A glutamate on a loop of the target, a PAS domain-containing protein, sits among the tyrosines of the starting nanobody and forms hydrogen bonds with them. Alanines precede it in the loop, and the rest of the site takes in nearby strands, a helical histidine and the end of the target chain.

Target sequence: MALEWISAVNDTAYISLDKQGRVYVNSAARSLIGLPTNAPFQLTIGYDAAESCLVVAKPEKVKTDAQPFKFDKRAYSKAARRVLEGAGLEDRELPLRFFLIGDGEASKQPHLAYPKGTYAFSLS

Starting nanobody: EVQLVESGGGVVQPGGSLRLSCAASGFTFKGTQVYWYRQAAGIERELIASINIFDYGYYVDSVKGRFTISRDNSENTMYLQMNSLRAEDTGLYYCAARVRRGPGSRRLVYYWGQGTLVTVSS

The predicted pose of the binder on its target:
Amino acid sequence: MALEWISAVNDTAYISLDKQGRVYVNSAARSLIGLPTNAPFQLTIGYDAAESCLVVAKPEKVKTDAQPFKFDKRAYSKAARRVLEGAGLEDRELPLRFFLIGDGEASKQPHLAYPKGTYAFSLS
Amino acid sequence: EVQLVESGGGVVQPGGSLRLSCAASGFTFKGTQVYWYRQAAGIERELIASINIFDYGYYVDSVKGRFTISRDNSENTMYLQMNSLRAEDTGLYYCAARVRRGPGSRRLVYYWGQGTLVTVSS
């Protein structure tokens, strides 16, 4: 039997860059990271060129001089171009979607030596 | 079932060359993030080179200019050409891939080969 039930809930965590130049953190990613619902938040965003992944964290979880990205209550930030430039992907067309690596914090991947409280996302 | 199988390791003198191969099954290398890692005895596994989904290569400084990562999508095989080998290049070389799995192919999971041994000694 080839019947497969389709869930009404997409619980895959992702960060997307849309055609309007916005960065969006979906509800699954916000729940995983511990970000608020219906309230603004900030995220520190980095890029690891060797692993080809975005690395994000709540600003208080990591030490860096980089300014955090500000997201509105709908989880959007008008920063997609800045993220693309930092990732060396400025020649790519939008939209792009970066999916969670693994199922939790990046530290669960022992080959990724990222700080606790970080989460890694990559293009499929 | 996803599998990665390395081959091409061996014993070589300093200054010599080796070409490592990694054959993939259960997924295709085209459009996949792929890596070579190495592990010397008593040391954690280190990334040395990668090819991203857009075919851009990355190399750590210690191998840049000496090693070349490539893939042949028609053979579903990745290669690491290693030139000007040094004693510190001795180690177990792993290929790895970040493969989409799960419903809708939206989870990214690392898969690893068993490794192929490279020994650089006179």

Every structure and effect here is computed, by comparing predicted complexes, and none is measured. Numbering is sequential along each chain and follows no antibody scheme. Each variant is built on the running best, initially the starting nanobody, and compared with it.

## Variant 1: position 100

The edit is R to S at position 100, in CDR3, where the arginine hydrogen-bonds to target S124. Predicted affinity holds about level, and the running best stays as it is. The serine makes no lasting contact, which suggests that the arginine's bond to the end of the target chain is worth little.

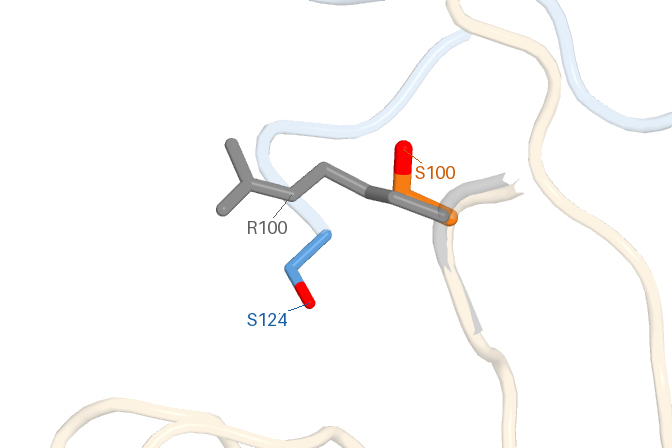
R to S at position 100 beside target S124, with the old side chain in gray, the new one in orange and the target in blue. The close-ups each come from a single predicted structure, whose polar contacts are dashed; the text counts only contacts that most of the models share.

## Variant 2: position 33

Binder Q33, in CDR1, hydrogen-bonds to target S52. With Q to R at position 33, predicted affinity falls, and the edit is dropped. The complex cannot be modelled reliably, so there are no new contacts to read. A longer, charged side chain may be hard to accommodate here.

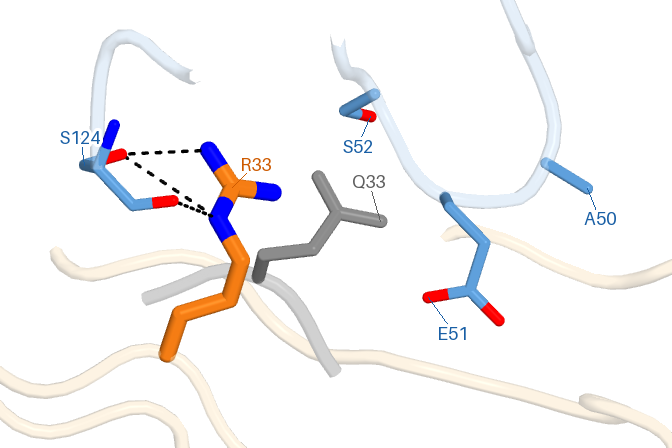
Q to R at position 33, with target A50, E51, S52 and S124.

## Variant 3: positions 31 and 50

This variant pairs G to L at position 31, in CDR1, with S to Y at position 50, in CDR2. The glycine only grazes target S124, while the serine hydrogen-bonds to the backbone of target A50.

Predicted affinity falls, and neither edit is kept. No dependable binding arrangement emerges. A tyrosine ring could crowd a spot where serine lies close to the target backbone, but the leucine may share the blame.

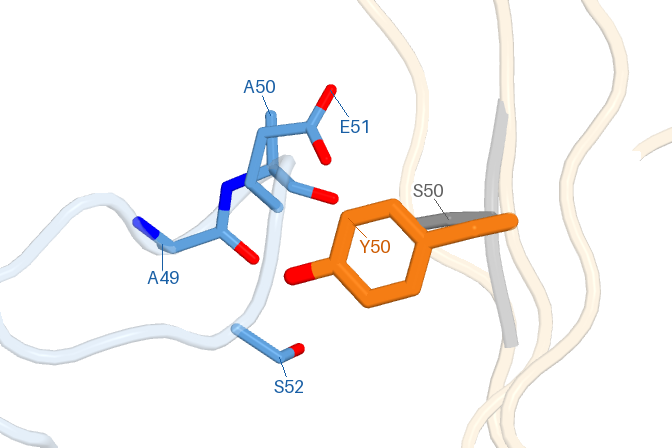
S to Y at position 50, laid onto the earlier design's pose, with target A49, A50, E51 and S52.

## Variant 4: positions 106 and 108

Both edits lie in CDR3: R to G at position 106 and L to F at position 108. The arginine rests against target T12 and F99, near the like charge of target R97. The leucine lies on target F99, I101 and S122, and its backbone bonds to that of target G102.

Predicted affinity rises, making this the running best. The glycine only brushes the target. The phenylalanine keeps the leucine's contacts, reaches target S124 and adds a backbone hydrogen bond with target L100. Elsewhere, binder N52 meets target L123, binder Y56 meets target L89, and binder R98 forms a salt bridge with the loop glutamate, target E51. Binder Y37 leaves target H111. Relief of charge repulsion and fuller coverage of the hydrophobic strand surface are both plausible causes, and this variant cannot separate them.

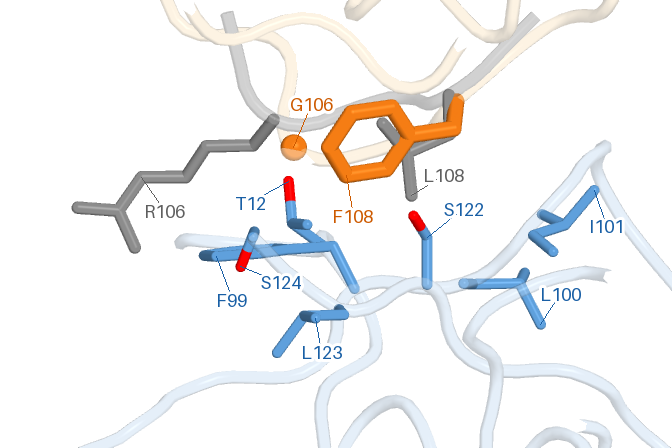
L to F at position 108 and R to G at position 106, with target T12, F99, L100, I101 and S122 to S124.

## Variant 5: positions 58 and 110

The edits are Y to L at position 58, in CDR2, and Y to N at position 110, in CDR3. Binder Y58 covers target A49 and A50. Binder Y110 hydrogen-bonds to target E51 and leans on target I101 and H111.

Predicted affinity falls sharply, and the pair is discarded. The nanobody's placement becomes uncertain. Asparagine is probably too short to replace both the ring and the hydroxyl of tyrosine, and leucine may cover the alanines less well, though their shares of the loss are unknown.

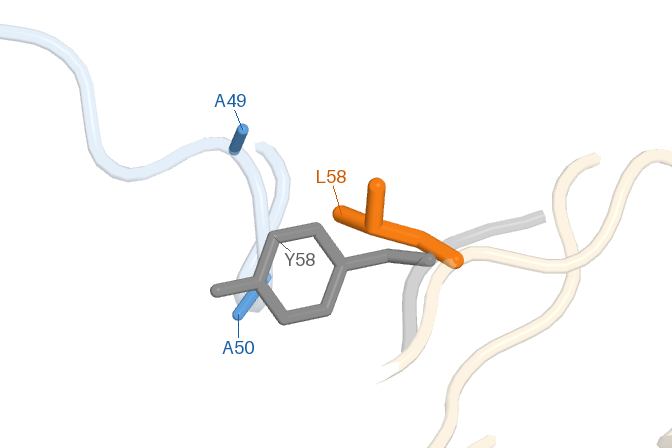
Y to L at position 58, overlaid on the earlier design's pose, with target A49 and A50.

## Variant 6: position 52

In CDR2, binder N52 sits against target L123, and the edit is N to S at position 52. Predicted affinity falls, so asparagine stays. The new serine loses that contact and only skims the target's own S52. It seems too small to fill the space.

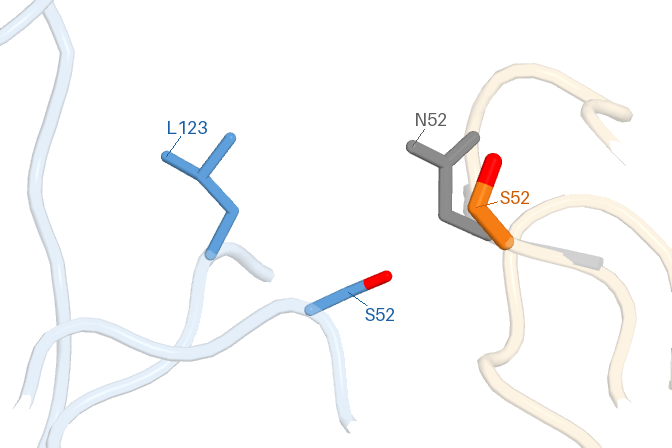
N to S at binder position 52, with target S52 and L123.

## Variant 7: position 33

The edit Q to E at position 33 replaces the amide that hydrogen-bonds to target S52 with a carboxylate. A steep fall in predicted affinity follows, and the running best stands. The model offers no trustworthy structure. Since glutamate is about the size of glutamine, charge is the likely problem, perhaps through repulsion from target E51.

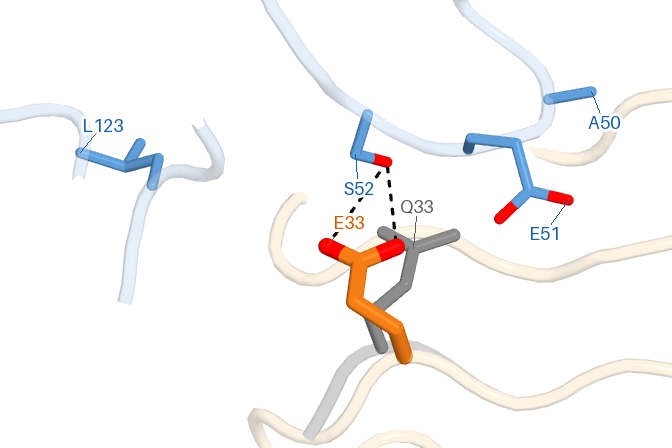
Q to E at position 33, with target A50, E51, S52 and L123.

## Variant 8: positions 35 and 58

Here Y to W at position 35, in CDR1, accompanies Y to A at position 58. Binder Y35 presses on target E51 and hydrogen-bonds to its side chain and backbone, while binder Y58 covers target A49 and A50.

Predicted affinity falls, and both edits are set aside. Tryptophan still touches and bonds to the target E51 side chain but loses the backbone bond, and alanine hardly reaches target A50. Neighbouring contacts shift too: binder Q33 gains target A50 and E51, and binder Y37 trades its bond to target E51 for contact with target H111. Uncovering the alanines, adding bulk beside the glutamate, or both could explain the loss.

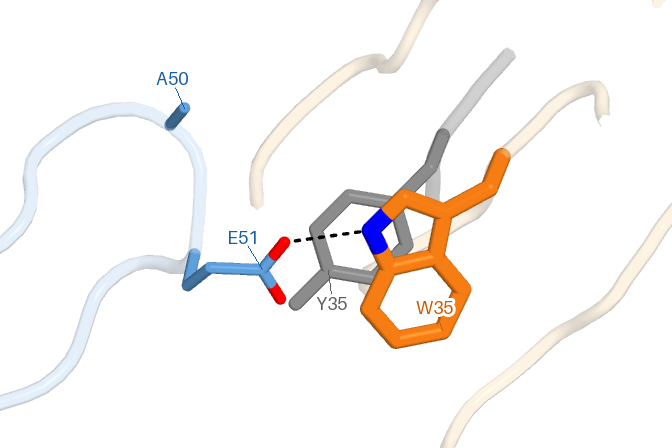
Y to W at position 35, with target A50 and E51.

## Variant 9: position 35

The single edit Y to P at position 35 removes the tyrosine that touches and bonds to target E51. Predicted affinity is essentially unchanged, and the edit is not carried forward.

Proline has no persistent target contact. Binder Y37, L47 and F108 pick up target H111, E51 and L123 respectively, while binder Q33, N52 and Y56 give up contacts. Either these shifts compensate, or the tyrosine's bonds bring little net benefit.

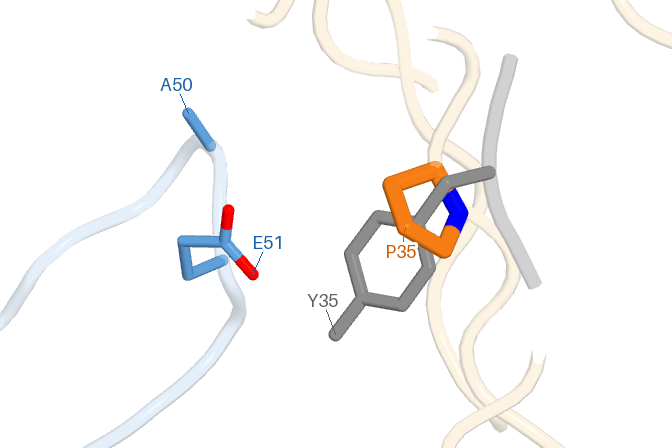
Y to P at position 35, with target A50 and E51.

## Variant 10: positions 35 and 58

This variant combines Y to K at position 35 with Y to L at position 58, replacing tyrosines that lie on target E51 and on target A49 and A50. Predicted affinity falls a long way, leaving the running best in place.

No reliable complex is predicted, so nothing supports a salt bridge from the lysine to target E51. Because proline is tolerated at position 35, suspicion turns to the loss of binder Y58, although lysine may carry its own cost.

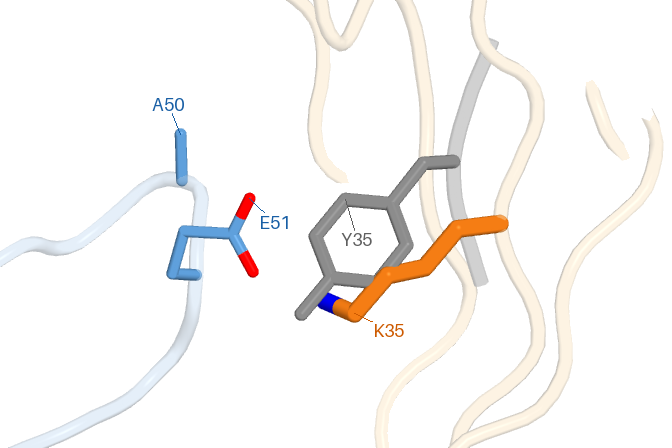
Y to K at position 35, with target A50 and E51.

## Variant 11: positions 56 and 98

The edits are Y to K at position 56, in CDR2, and R to I at position 98, in CDR3. The tyrosine touches target L89 and hydrogen-bonds to target D91 and R92. The arginine forms a salt bridge with target E51, bonds to target S122 and the backbone of E51 and S52, and lies against target I101 and S122.

Predicted affinity rises, and both edits join the running best. Lysine has no stable contact, and isoleucine touches only target I101. Binder Y37 regains target H111, while binder N52 and I53 lose target L123 and S124 respectively. These contacts do not explain the gain. One possibility is that the old polar bonds scarcely repay the cost of stripping water from those groups.

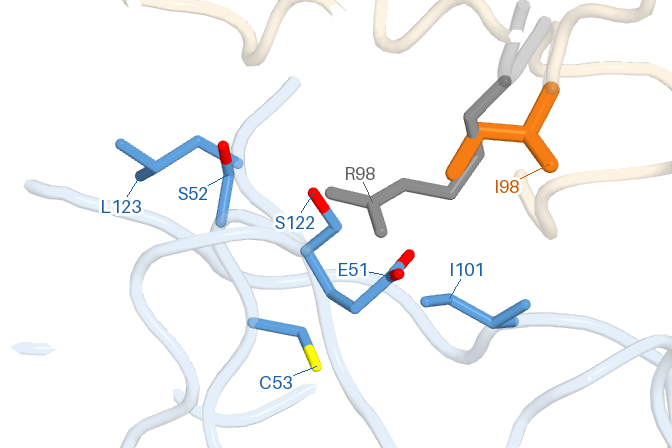
R to I at position 98, with target E51, S52, C53, I101, S122 and L123.

## Variant 12: position 53

Binder I53, in CDR2, nestles against target S52 and L123, and its backbone hydrogen-bonds to that serine. With I to M at position 53, predicted affinity falls, and isoleucine is retained. Methionine touches target L123 and S124 but lets go of target S52. The branched, less flexible isoleucine may seat this loop better.

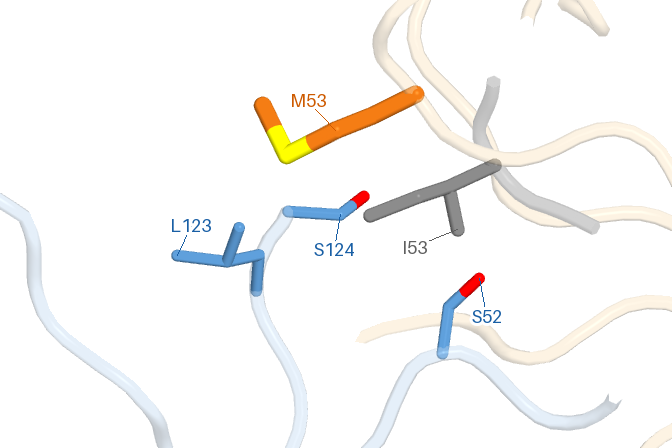
I to M at position 53, with target S52, L123 and S124.

## Variant 13: position 33

The edit is Q to N at position 33. In the running best, the glutamine touches target E51 and hydrogen-bonds to target S52 and the backbone of target A50.

The result is a rise in predicted affinity and a new running best. Asparagine bonds instead to target S122 and the backbone of target L123. Binder L47, I53 and Y110 gain contact with target E51, S124 and L112 respectively. Taken with the arginine and glutamate variants, this suggests that a short, neutral amide suits the position.

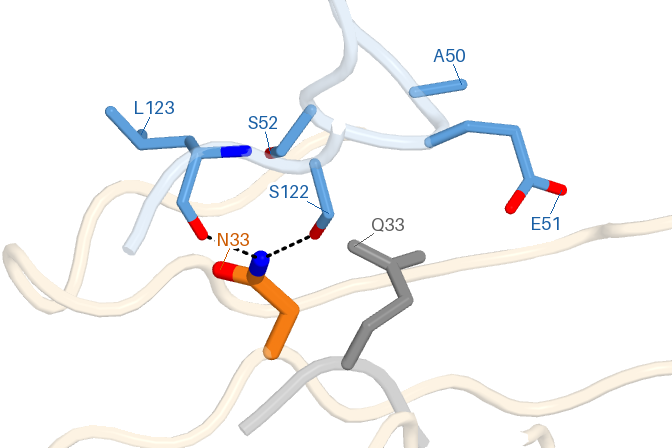
Q to N at position 33, with target A50, E51, S52, S122 and L123.

## Variant 14: position 35

Binder Y35 now rests on target E51 and bonds to its backbone. After Y to V at position 35, predicted affinity rises, and the variant becomes the running best.

Valine makes only glancing contact with target A50 and E51, and binder I98, R100 and S105 lose target I101, F99 and T12 respectively. The contacts leave the gain unexplained. Valine may ease crowding while supporting the nanobody's own strand, which proline would do poorly.

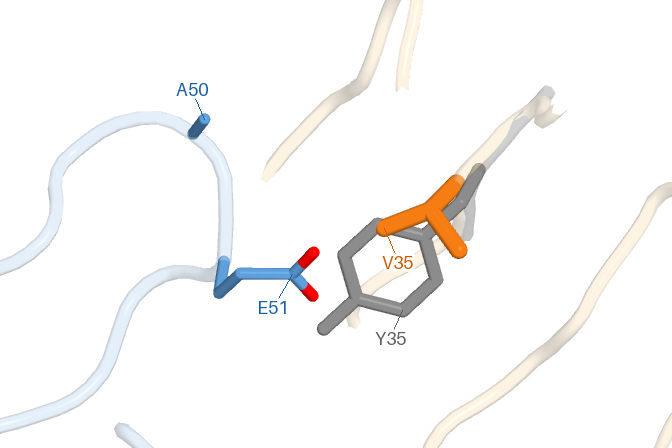
Y to V at position 35, with target A50 and E51.

## Variant 15: position 54

The edit is F to M at position 54, in CDR2, where the ring lies against target L89, R92 and L123. Predicted affinity falls steeply, so phenylalanine stays.

Methionine keeps only target R92, and binder N33 loses its bond to the backbone of target L123, although binder R100 and F108 gain contacts. A broad, rigid ring appears necessary to span the target leucines.

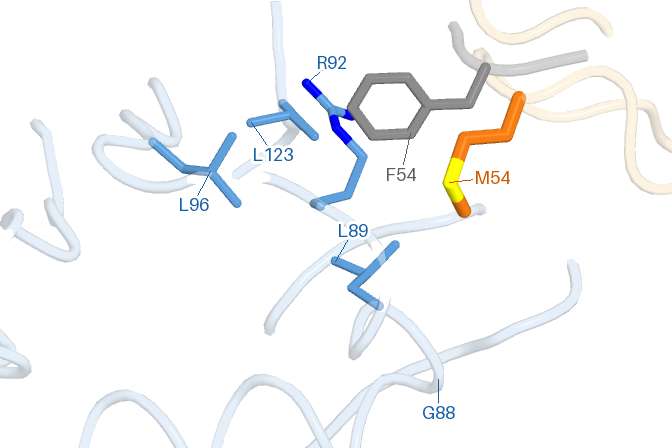
F to M at position 54, with target G88, L89, R92, L96 and L123.

## The resulting design

Variant 14 is the overall best, with predicted affinity far above that of the start. It carries Q to N at position 33, Y to V at 35, Y to K at 56, R to I at 98, R to G at 106 and L to F at 108, and its interface is modelled with confidence.

Final nanobody: EVQLVESGGGVVQPGGSLRLSCAASGFTFKGTNVVWYRQAAGIERELIASINIFDKGYYVDSVKGRFTISRDNSENTMYLQMNSLRAEDTGLYYCAAIVRRGPGSGRFVYYWGQGTLVTVSS

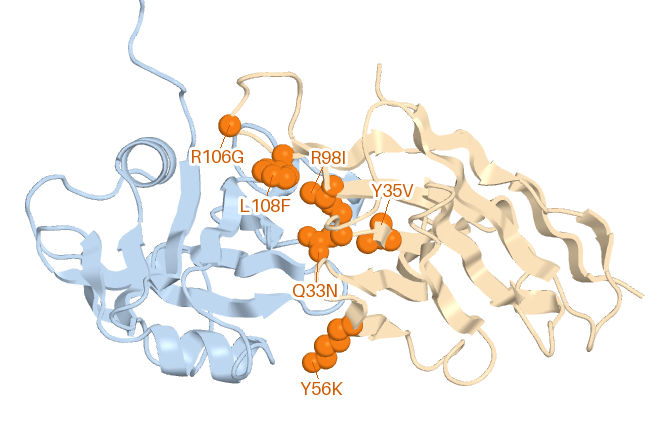
The whole final complex, with the target in pale blue, the binder in pale orange and the side chains that differ from the start as orange spheres.

## What the predictions favor

The predictions favor aromatic rings on the target's nonpolar patches, most clearly binder F54 on target L89 and L123. Binder Y58 on target A49 and A50, F108 on target F99, and Y110 on target I101 and H111 fit the pattern, though each is tested only in paired edits. In the final model, binder Y37 and Y110 hydrogen-bond to target E51, and the backbone at binder position 108 pairs with target L100 and G102.

Around target S52 and L123, fit appears to be close: the preferred binder residues are asparagine at 33 and 52 and isoleucine at 53. Compact valine does best at 35. Lysine at 56 with isoleucine at 98, and glycine at 106 with phenylalanine at 108, are favored as pairs.

The predictions argue against charge at binder position 33, a smaller residue at 52 and methionine at 53 or 54. Less certainly, they disfavor bulk at 50 and removal of the tyrosines at 58 and 110.